The target, a DUF4286 family protein from Gammaproteobacteria: MQTYTFIVLTNPSEGSEEEYNRWYEEQHIPDLLKVPGVIGAQRFRMAHDPMQANPLWRYLVIYELQTEDPKEVMDEVLRRVGGETMPMSEALDPHLFAVVYEPVSVGGGAP

The starting antibody Fv: VH: QVQLQQSGPGLVKPSGTLSLTCAVSGASISGGGLWSWVRQSPGRGLEWIGGIYYSGGAIYSPSLKSRVTMSVDQPKNQFSLHLTSVTAADTAVYYCARPGGKNDYWGQGTLVTVSS VL: DIQLTQSPSSLSVSVGDRVTITCRASQALYYPPAWYQQKPGKAPKLLLYAGSKLASGVPSRFSGSGSGTDFTLTISSLQPEDFATYYCQHIGLYVFFGGGTKVEIK

Computed backbone of the complex, before any changes:
């Protein structure tokens, strides 16, 4: 079993930020956490942009994956998206960025 | 009523730059969404070129990104397309749009011909 | 890149017919597709978004279904104004369109 980080950058649709946040927190995150191999999630909103005046995305989700193969986890997510077990919202701007990263070890961890 | 009105030349010389502008009325570009350009030709069908948020953050189609830039003119509520190094393959009807989602907007289309 | 394959590429049908158009994605989609109608000389017009939700002013004879890689547009009883070309569209980081399905009078 290996750990991976699944990063998702999104925006709410025009005029829909309240509905987007509700759907994300009450529906989407719980549905993602039901996928085997998805073991954690944290949502973030941009707080400060010191280097960039024109950000593409205002919201970030970081999912923690635990799996032998992150492609299998992502394939299952993609099978569920838009179906009864993972309904999507019109409050989500569909222009999103989604990438799975693997850890790069730099000394093993314990202080 | 939201209207997207396109302007720009319909004839461009090979190796030149295709430049189009879309003026938005009835809504503010700062209201959100990815303000996009789409082209259509018999050989390629509908092809998304890219889009820009009002903030200036842009996403370009991978096949065109080396030749495409987009910009927003905030005071004029307009956004623009520039496609460089054009060839006959770039001849198409060009649309500005905000496609997808509940509020879907399209311009009238501009035929741009690349010819000597 | 995601490929959207529409079938059939064209249909010859009569007023009142039930019409079914399919859109198959080369991989499962992160967001359900939209469907567009286009008549000659006009911009595409949104029919359905998020897979199955009707756009404003679109009659209920249009419906969408599907998940994963296979999606369907259905016109339950074709009307004279429905002769047009139909496109599926996926939006993710990038935007992709299907090749279109031309619905013609028999």
């Amino acid at each position: 079993m290996q750990t991976y980080t699944f990063i998702v950058l999104t925006n709410p649709s025009e005029g829909s930020e309240e509905e987007y946040n509700r759907w994300y927190e009450e529906q989407h995150i719980p549905d993602l956490l039901k996928v085997p191999g998805v073991i954690g999630a944290q949502r973030f909103r941009m707080a400060h942009d010191p280097m960039q005046a024109n950000p593409l995305w205002r919201y970030l989700v970081i999912y923690e994956l635990q799996t032998e193969d992150p492609k299998e986890v992502m394939d299952e997510v993609l099978r569920r998206v838009g179906g009864e077990t993972m309904p999507m919202s019109e409050a989500l701007d569909p222009h999103l960025f989604a990438v799975v990263y693997e850890p790069v070890s730099v000394g093993g961890g314990a202080p | 009523q939201v209207q997207l009105q396109q302007s720009g030349p319909g004839l461009v010389k090979p190796s030149g730059t295709l430049s189009l502008t879309c003026a938005v009325s009835g809504a503010s570009i700062s209201g959100g969404g990815l303000w996009s350009w789409v082209r259509q030709s018999p050989g390629r069908g509908l092809e998304w070129i890219g889009g820009i948020y009002y903030s200036g953050g842009a996403i370009y189609s991978p096949s065109l990104k080396s030749r495409v830039t987009m910009s927003v003119d905030q005071p004029k509520n307009q956004f623009s397309l520039h496609l460089t190094s054009v060839t006959a393959a770039d001849t198409a009807v060009y649309y500005c749009a905000r496609p997808g989602g509940k509020n879907d907007y399209w311009g009238q289309g501009t035929l741009v011909t690349v010819s000597s | 890149d995601i490929q959207l394959t529409q079938s059939p590429s064209s249909l010859s049908v009569s007023v009142g017919d039930r019409v079914t158009i399919t859109c198959r994605a080369s991989q499962a989609l992160y967001y359900p597709p939209a469907w567009y109608q286009q008549k000659p000389g006009k911009a595409p017009k949104l029919l359905l978004y998020a897979g199955s939700k009707l756009a404003s002013g679109v009659p209920s004879r249009f419906s969408g279904s599907g998940s994963g890689t296979d999606f369907t547009l259905t016109i339950s009883s074709l009307q004279p104004e429905d002769f047009a070309t139909y496109y599926c569209q996926h939006i993710g980081l990038y935007v992709f369109f299907g090749g279109g399905t031309k619905v013609e009078i028999k």

Binder residues are marked HC (heavy chain) or LC (light chain) and numbered sequentially along each chain; unmarked residues are the target's. All structures and binding effects here were computed, not measured.

The site consisted mostly of loops. It offered nonpolar surface at L56, W57, M88, P94 and the helical L78, a histidine ring at H95, and acidic groups at E14, E90 and D93. Each trial mutated the parent, the best design so far.

The first trial paired HC G56W with LC Y30T. The CDR-H2 glycine grazed N54, and the CDR-L1 tyrosine rested against L78. The pair was a large predicted loss for binding. No reliable complex emerged, so the cause was unclear, though crowding by tryptophan was one possibility.

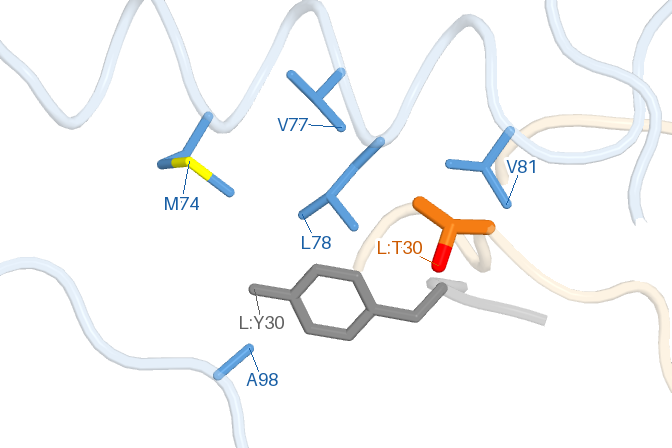
LC Y30T overlaid on the parent's pose near L78 and V81, with the old side chain gray, the new one orange and target residues blue. Throughout, dashed lines are the polar contacts of just the one model drawn; the text follows the consensus of the predictions, so the two can differ.

Next came LC Y31N and LC G92D. The tyrosine lay against M88 and P94, while the CDR-L3 glycine skimmed P94, H95 and L96. This trial was worth a look because it severely impaired modelled binding. The antibody could not be placed confidently. Losing an aromatic ring and adding charge may both have suited this largely nonpolar patch poorly.

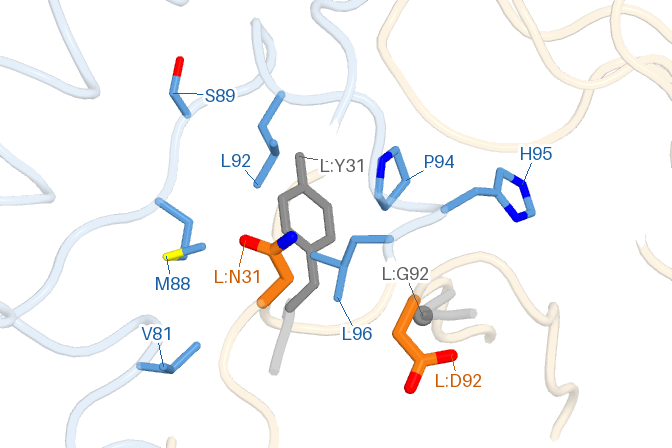
LC Y31N and LC G92D overlaid on the parent's pose near M88, P94 and L96.

LC Y31N was then combined with LC I91R, replacing a CDR-L3 isoleucine that covered P94 and H95. The variant was expected to bind far less strongly. Its binding geometry was uncertain, but both mutations removed nonpolar contacts with P94, a plausible cost.

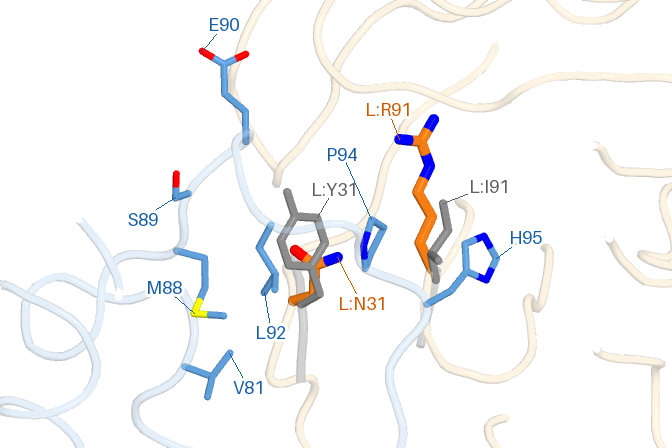
LC Y31N and LC I91R overlaid on the parent's pose near M88, P94 and H95.

The fourth trial made HC G31F, HC Y53W and HC G57R. The tyrosine touched L56 and hydrogen-bonded to D93; HC G31 brushed E14, and HC G57 brushed N54 and L56. Incorporating these was predicted to reduce affinity sharply. No dependable pose resulted, perhaps because three larger residues overfilled the interface.

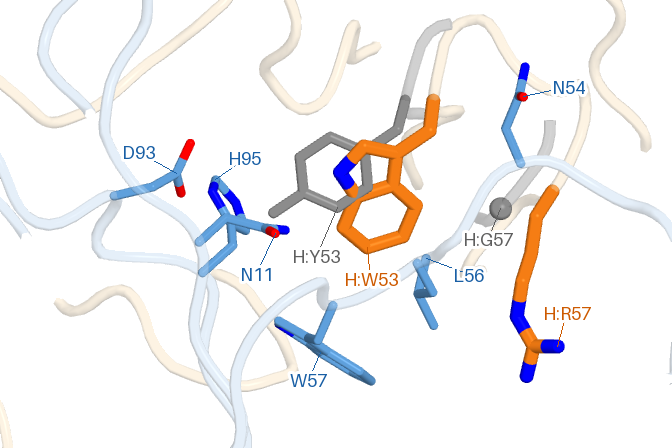
HC Y53W and HC G57R beside N54, L56 and D93.

HC G31Y, HC S55Y and LC P32I followed. The serine had a backbone hydrogen bond with N54, while the glycine and proline just reached E14 and G82, respectively. Computed binding went down steeply. Without a trustworthy structure, added bulk was only a suspect. The starting design remained the parent.

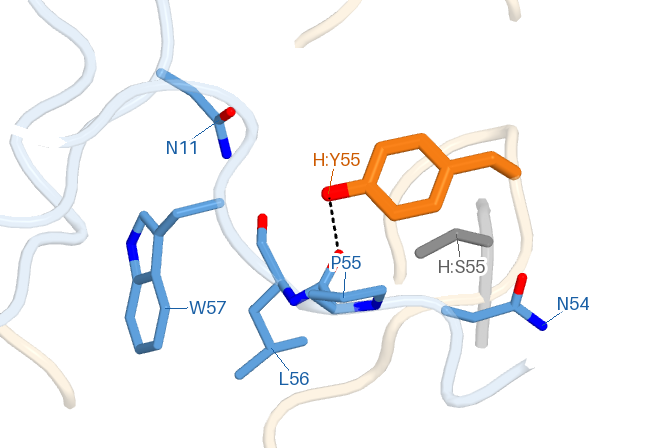
HC S55Y beside N54, P55 and L56.

The sixth trial joined HC P99N, at a CDR-H3 position without lasting target contact, to LC L93F, where leucine leaned on W57. Together they were a predicted gain for binding, and both were carried forward. Phenylalanine reached W57 and the strand residue F97. LC G92 and LC F93 formed main-chain hydrogen bonds with L96, and HC I59 also met W57. The broader ring probably helped seat CDR-L3, although the asparagine, still without steady contact, could have acted indirectly.

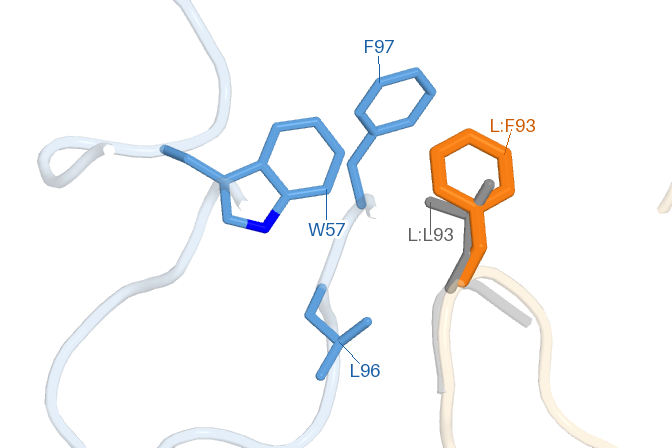
LC L93F beside W57, L96 and F97.

Then LC F93L reverted the residue spanning W57 and F97, while HC L34F replaced a CDR-H1 leucine touching H95. The combination merited attention because it impaired predicted binding, and it was dropped. HC F34 still met H95. LC L93 kept W57 and the L96 bond but lost F97, and HC I59 left W57. This supported a role for the LC F93 ring without isolating it.

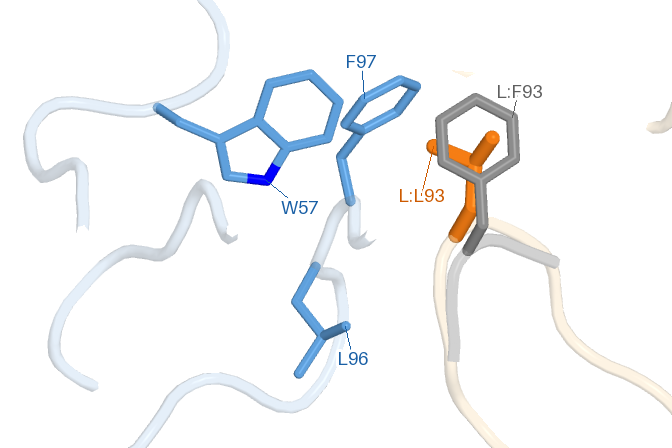
LC F93L beside W57, L96 and F97.

The eighth trial made HC G57Q and LC L29P. The glycine lightly touched N54 and L56, as the leucine did L78 and V81. By prediction, the variant bound much less strongly. Glutamine hydrogen-bonded to the backbone of A53 and N54 and lay along N54 to L56, and the LC gained contacts too. However, HC Y53 lost its bond to D93, LC Y31 lost one to the S89 backbone, and HC I59 left W57. The new contacts apparently did not repay the disturbance to established ones.

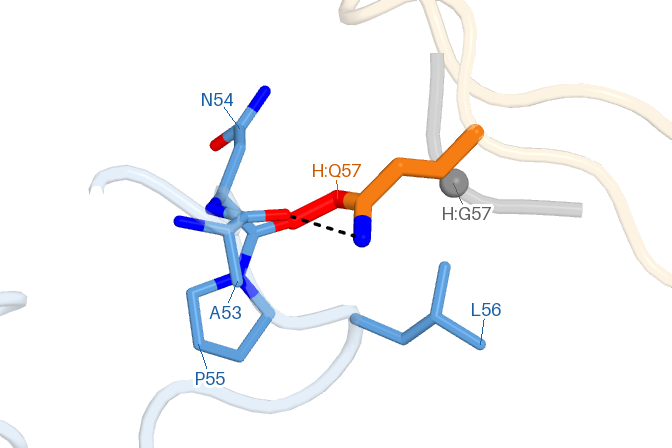
HC G57Q beside A53, N54, P55 and L56.

HC I59D, HC G101N and LC Y30S came together. The isoleucine had contacted L56 and W57, the tyrosine L78, and the CDR-H3 glycine nothing consistently. Incorporating them boosted modelled affinity, making this the parent. HC N101 lay against E90 and hydrogen-bonded to S13 and the backbone of E90 and L92. HC D59 had no stable contact, and LC S30 only skimmed the surface around L78. An amide suits exposed backbone, so asparagine may have outweighed the lost packing, though it was not tested alone.

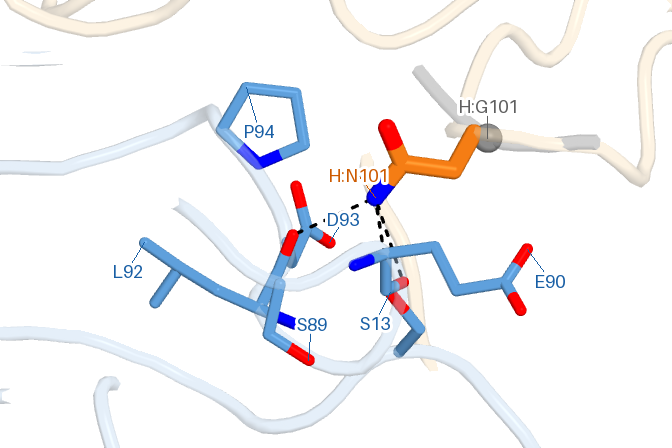
HC G101N beside S13, E90 and L92.

The tenth trial combined HC Y54M, LC Y31Q and LC G92H. HC Y54 had no regular partner. LC Y31 covered M88, L92 and P94 and bonded to the S89 backbone, while LC G92 paired with the L96 backbone. Predicted binding fell a long way, leaving no credible pose. Glutamine, like asparagine earlier, probably could not replace both ring and hydroxyl.

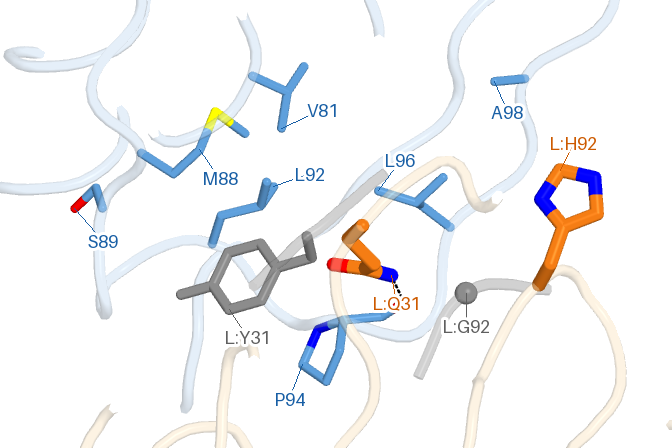
LC Y31Q and LC G92H beside M88, S89, P94 and L96.

Next were HC S55T, where serine now only grazed N54, and LC I91V, where isoleucine sat against P94 and H95. These were a gain for computed binding and joined the parent. Threonine nestled against N54 with a backbone hydrogen bond, valine kept both partners, and HC N101 lost its S13 bond. Adding one methyl group and trimming another may have refined the fit; their separate shares were unknown.

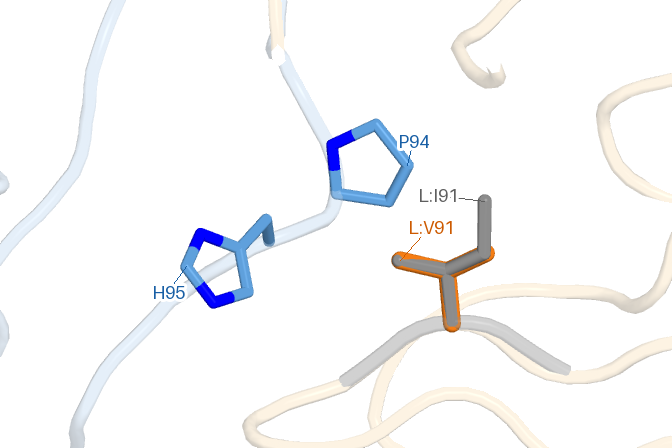
LC I91V beside P94 and H95.

The twelfth trial made HC A58L, LC Y49M and LC F93W. The alanine brushed L56, the framework tyrosine touched and hydrogen-bonded to E90, and the phenylalanine spanned W57 and F97 with a backbone bond to H95. The set was instructive because it impaired modelled binding. Leucine found no steady partner. Methionine and tryptophan preserved the packing but not the hydrogen bonds. Despite gains elsewhere in CDR-H2, H95 also lost contact with HC L34 and bonds to HC Y53 and HC D59. A looser hold on H95 and E90 was the likely cost.

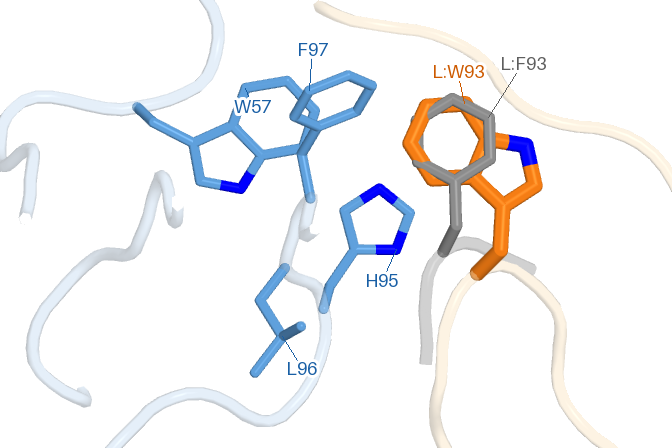
LC F93W beside W57, H95 and F97.

HC T55P and LC Y31R then replaced the threonine bonded to N54 and the tyrosine covering M88, L92 and P94. The variant was expected to bind far more weakly, and its placement was unresolved. Proline may have distorted CDR-H2, and flexible, charged arginine seemed a poor substitute for a ring.

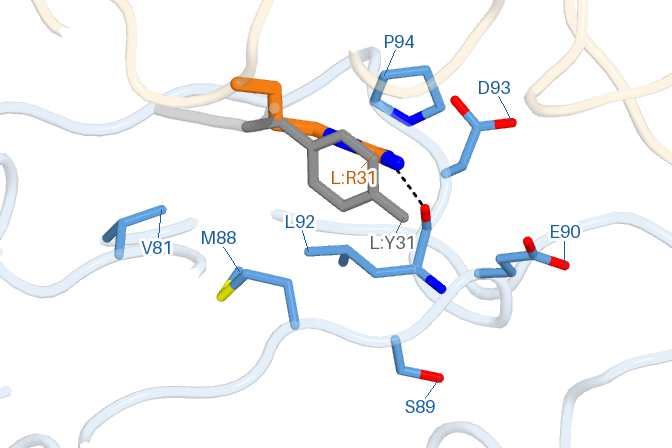
LC Y31R beside M88, L92 and P94.

The fourteenth trial combined HC R98H, HC N101R and LC K53H. The arginine formed a salt bridge with E14, the asparagine bonded to the E90 and L92 backbone, and the CDR-L2 lysine skirted M88 and E90. Incorporating these greatly reduced predicted affinity. No convincing complex formed; shorter, mostly neutral histidine probably could not sustain the salt bridge, and arginine may not have fitted the asparagine's niche.

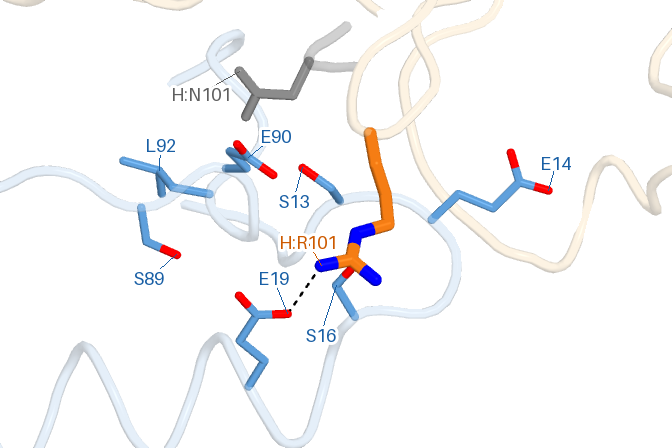
HC N101R beside E14, E90 and L92.

HC G31L and LC G92S replaced one glycine grazing E14 and another paired with the L96 backbone. Computed binding went down markedly. Both contacts persisted, but HC Y53 lost its D93 bond, HC T55 its N54 bond, and HC D59 its packing against H95. The added side chains may have shifted the loops, although the local contacts did not explain how.

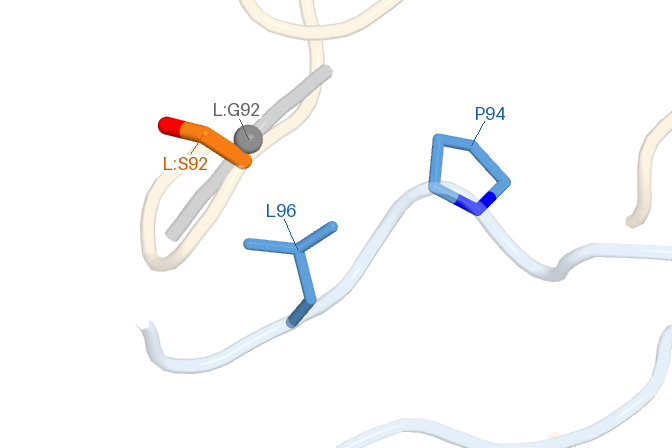
LC G92S beside P94 and L96.

The best design came from the eleventh trial and was predicted to bind far better than the start, with a confidently modelled interface. It carried HC S55T, HC I59D, HC P99N, HC G101N, LC Y30S, LC I91V and LC L93F.

Its sequence: VH: QVQLQQSGPGLVKPSGTLSLTCAVSGASISGGGLWSWVRQSPGRGLEWIGGIYYTGGADYSPSLKSRVTMSVDQPKNQFSLHLTSVTAADTAVYYCARNGNKNDYWGQGTLVTVSS VL: DIQLTQSPSSLSVSVGDRVTITCRASQALSYPPAWYQQKPGKAPKLLLYAGSKLASGVPSRFSGSGSGTDFTLTISSLQPEDFATYYCQHVGFYVFFGGGTKVEIK

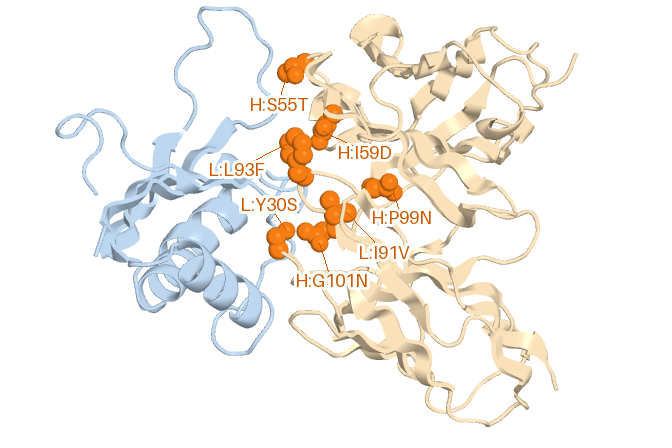
The final complex, with the target pale blue, the binder pale orange and mutated side chains as orange spheres.

For this target, the predictions favored rings on the nonpolar patches: LC Y31 over M88, L92 and P94, and LC F93 across W57 and F97. Aliphatic LC V91 and HC L34 suited the area around H95, which HC D59 hydrogen-bonded in the final model. The acidic residues were matched by HC R98 at E14, HC Y53 at D93, and LC Y49 and HC K102 at E90. Compact polar residues, HC T55 and HC N101, fitted the loop edges, while LC position 30 tolerated serine.

Although mutations were always tested in groups, the predictions argued against replacing LC Y31, enlarging HC G31, HC G56, HC G57 or LC G92, or gaining new contacts at the expense of the hydrogen bonds to E90, D93 and H95.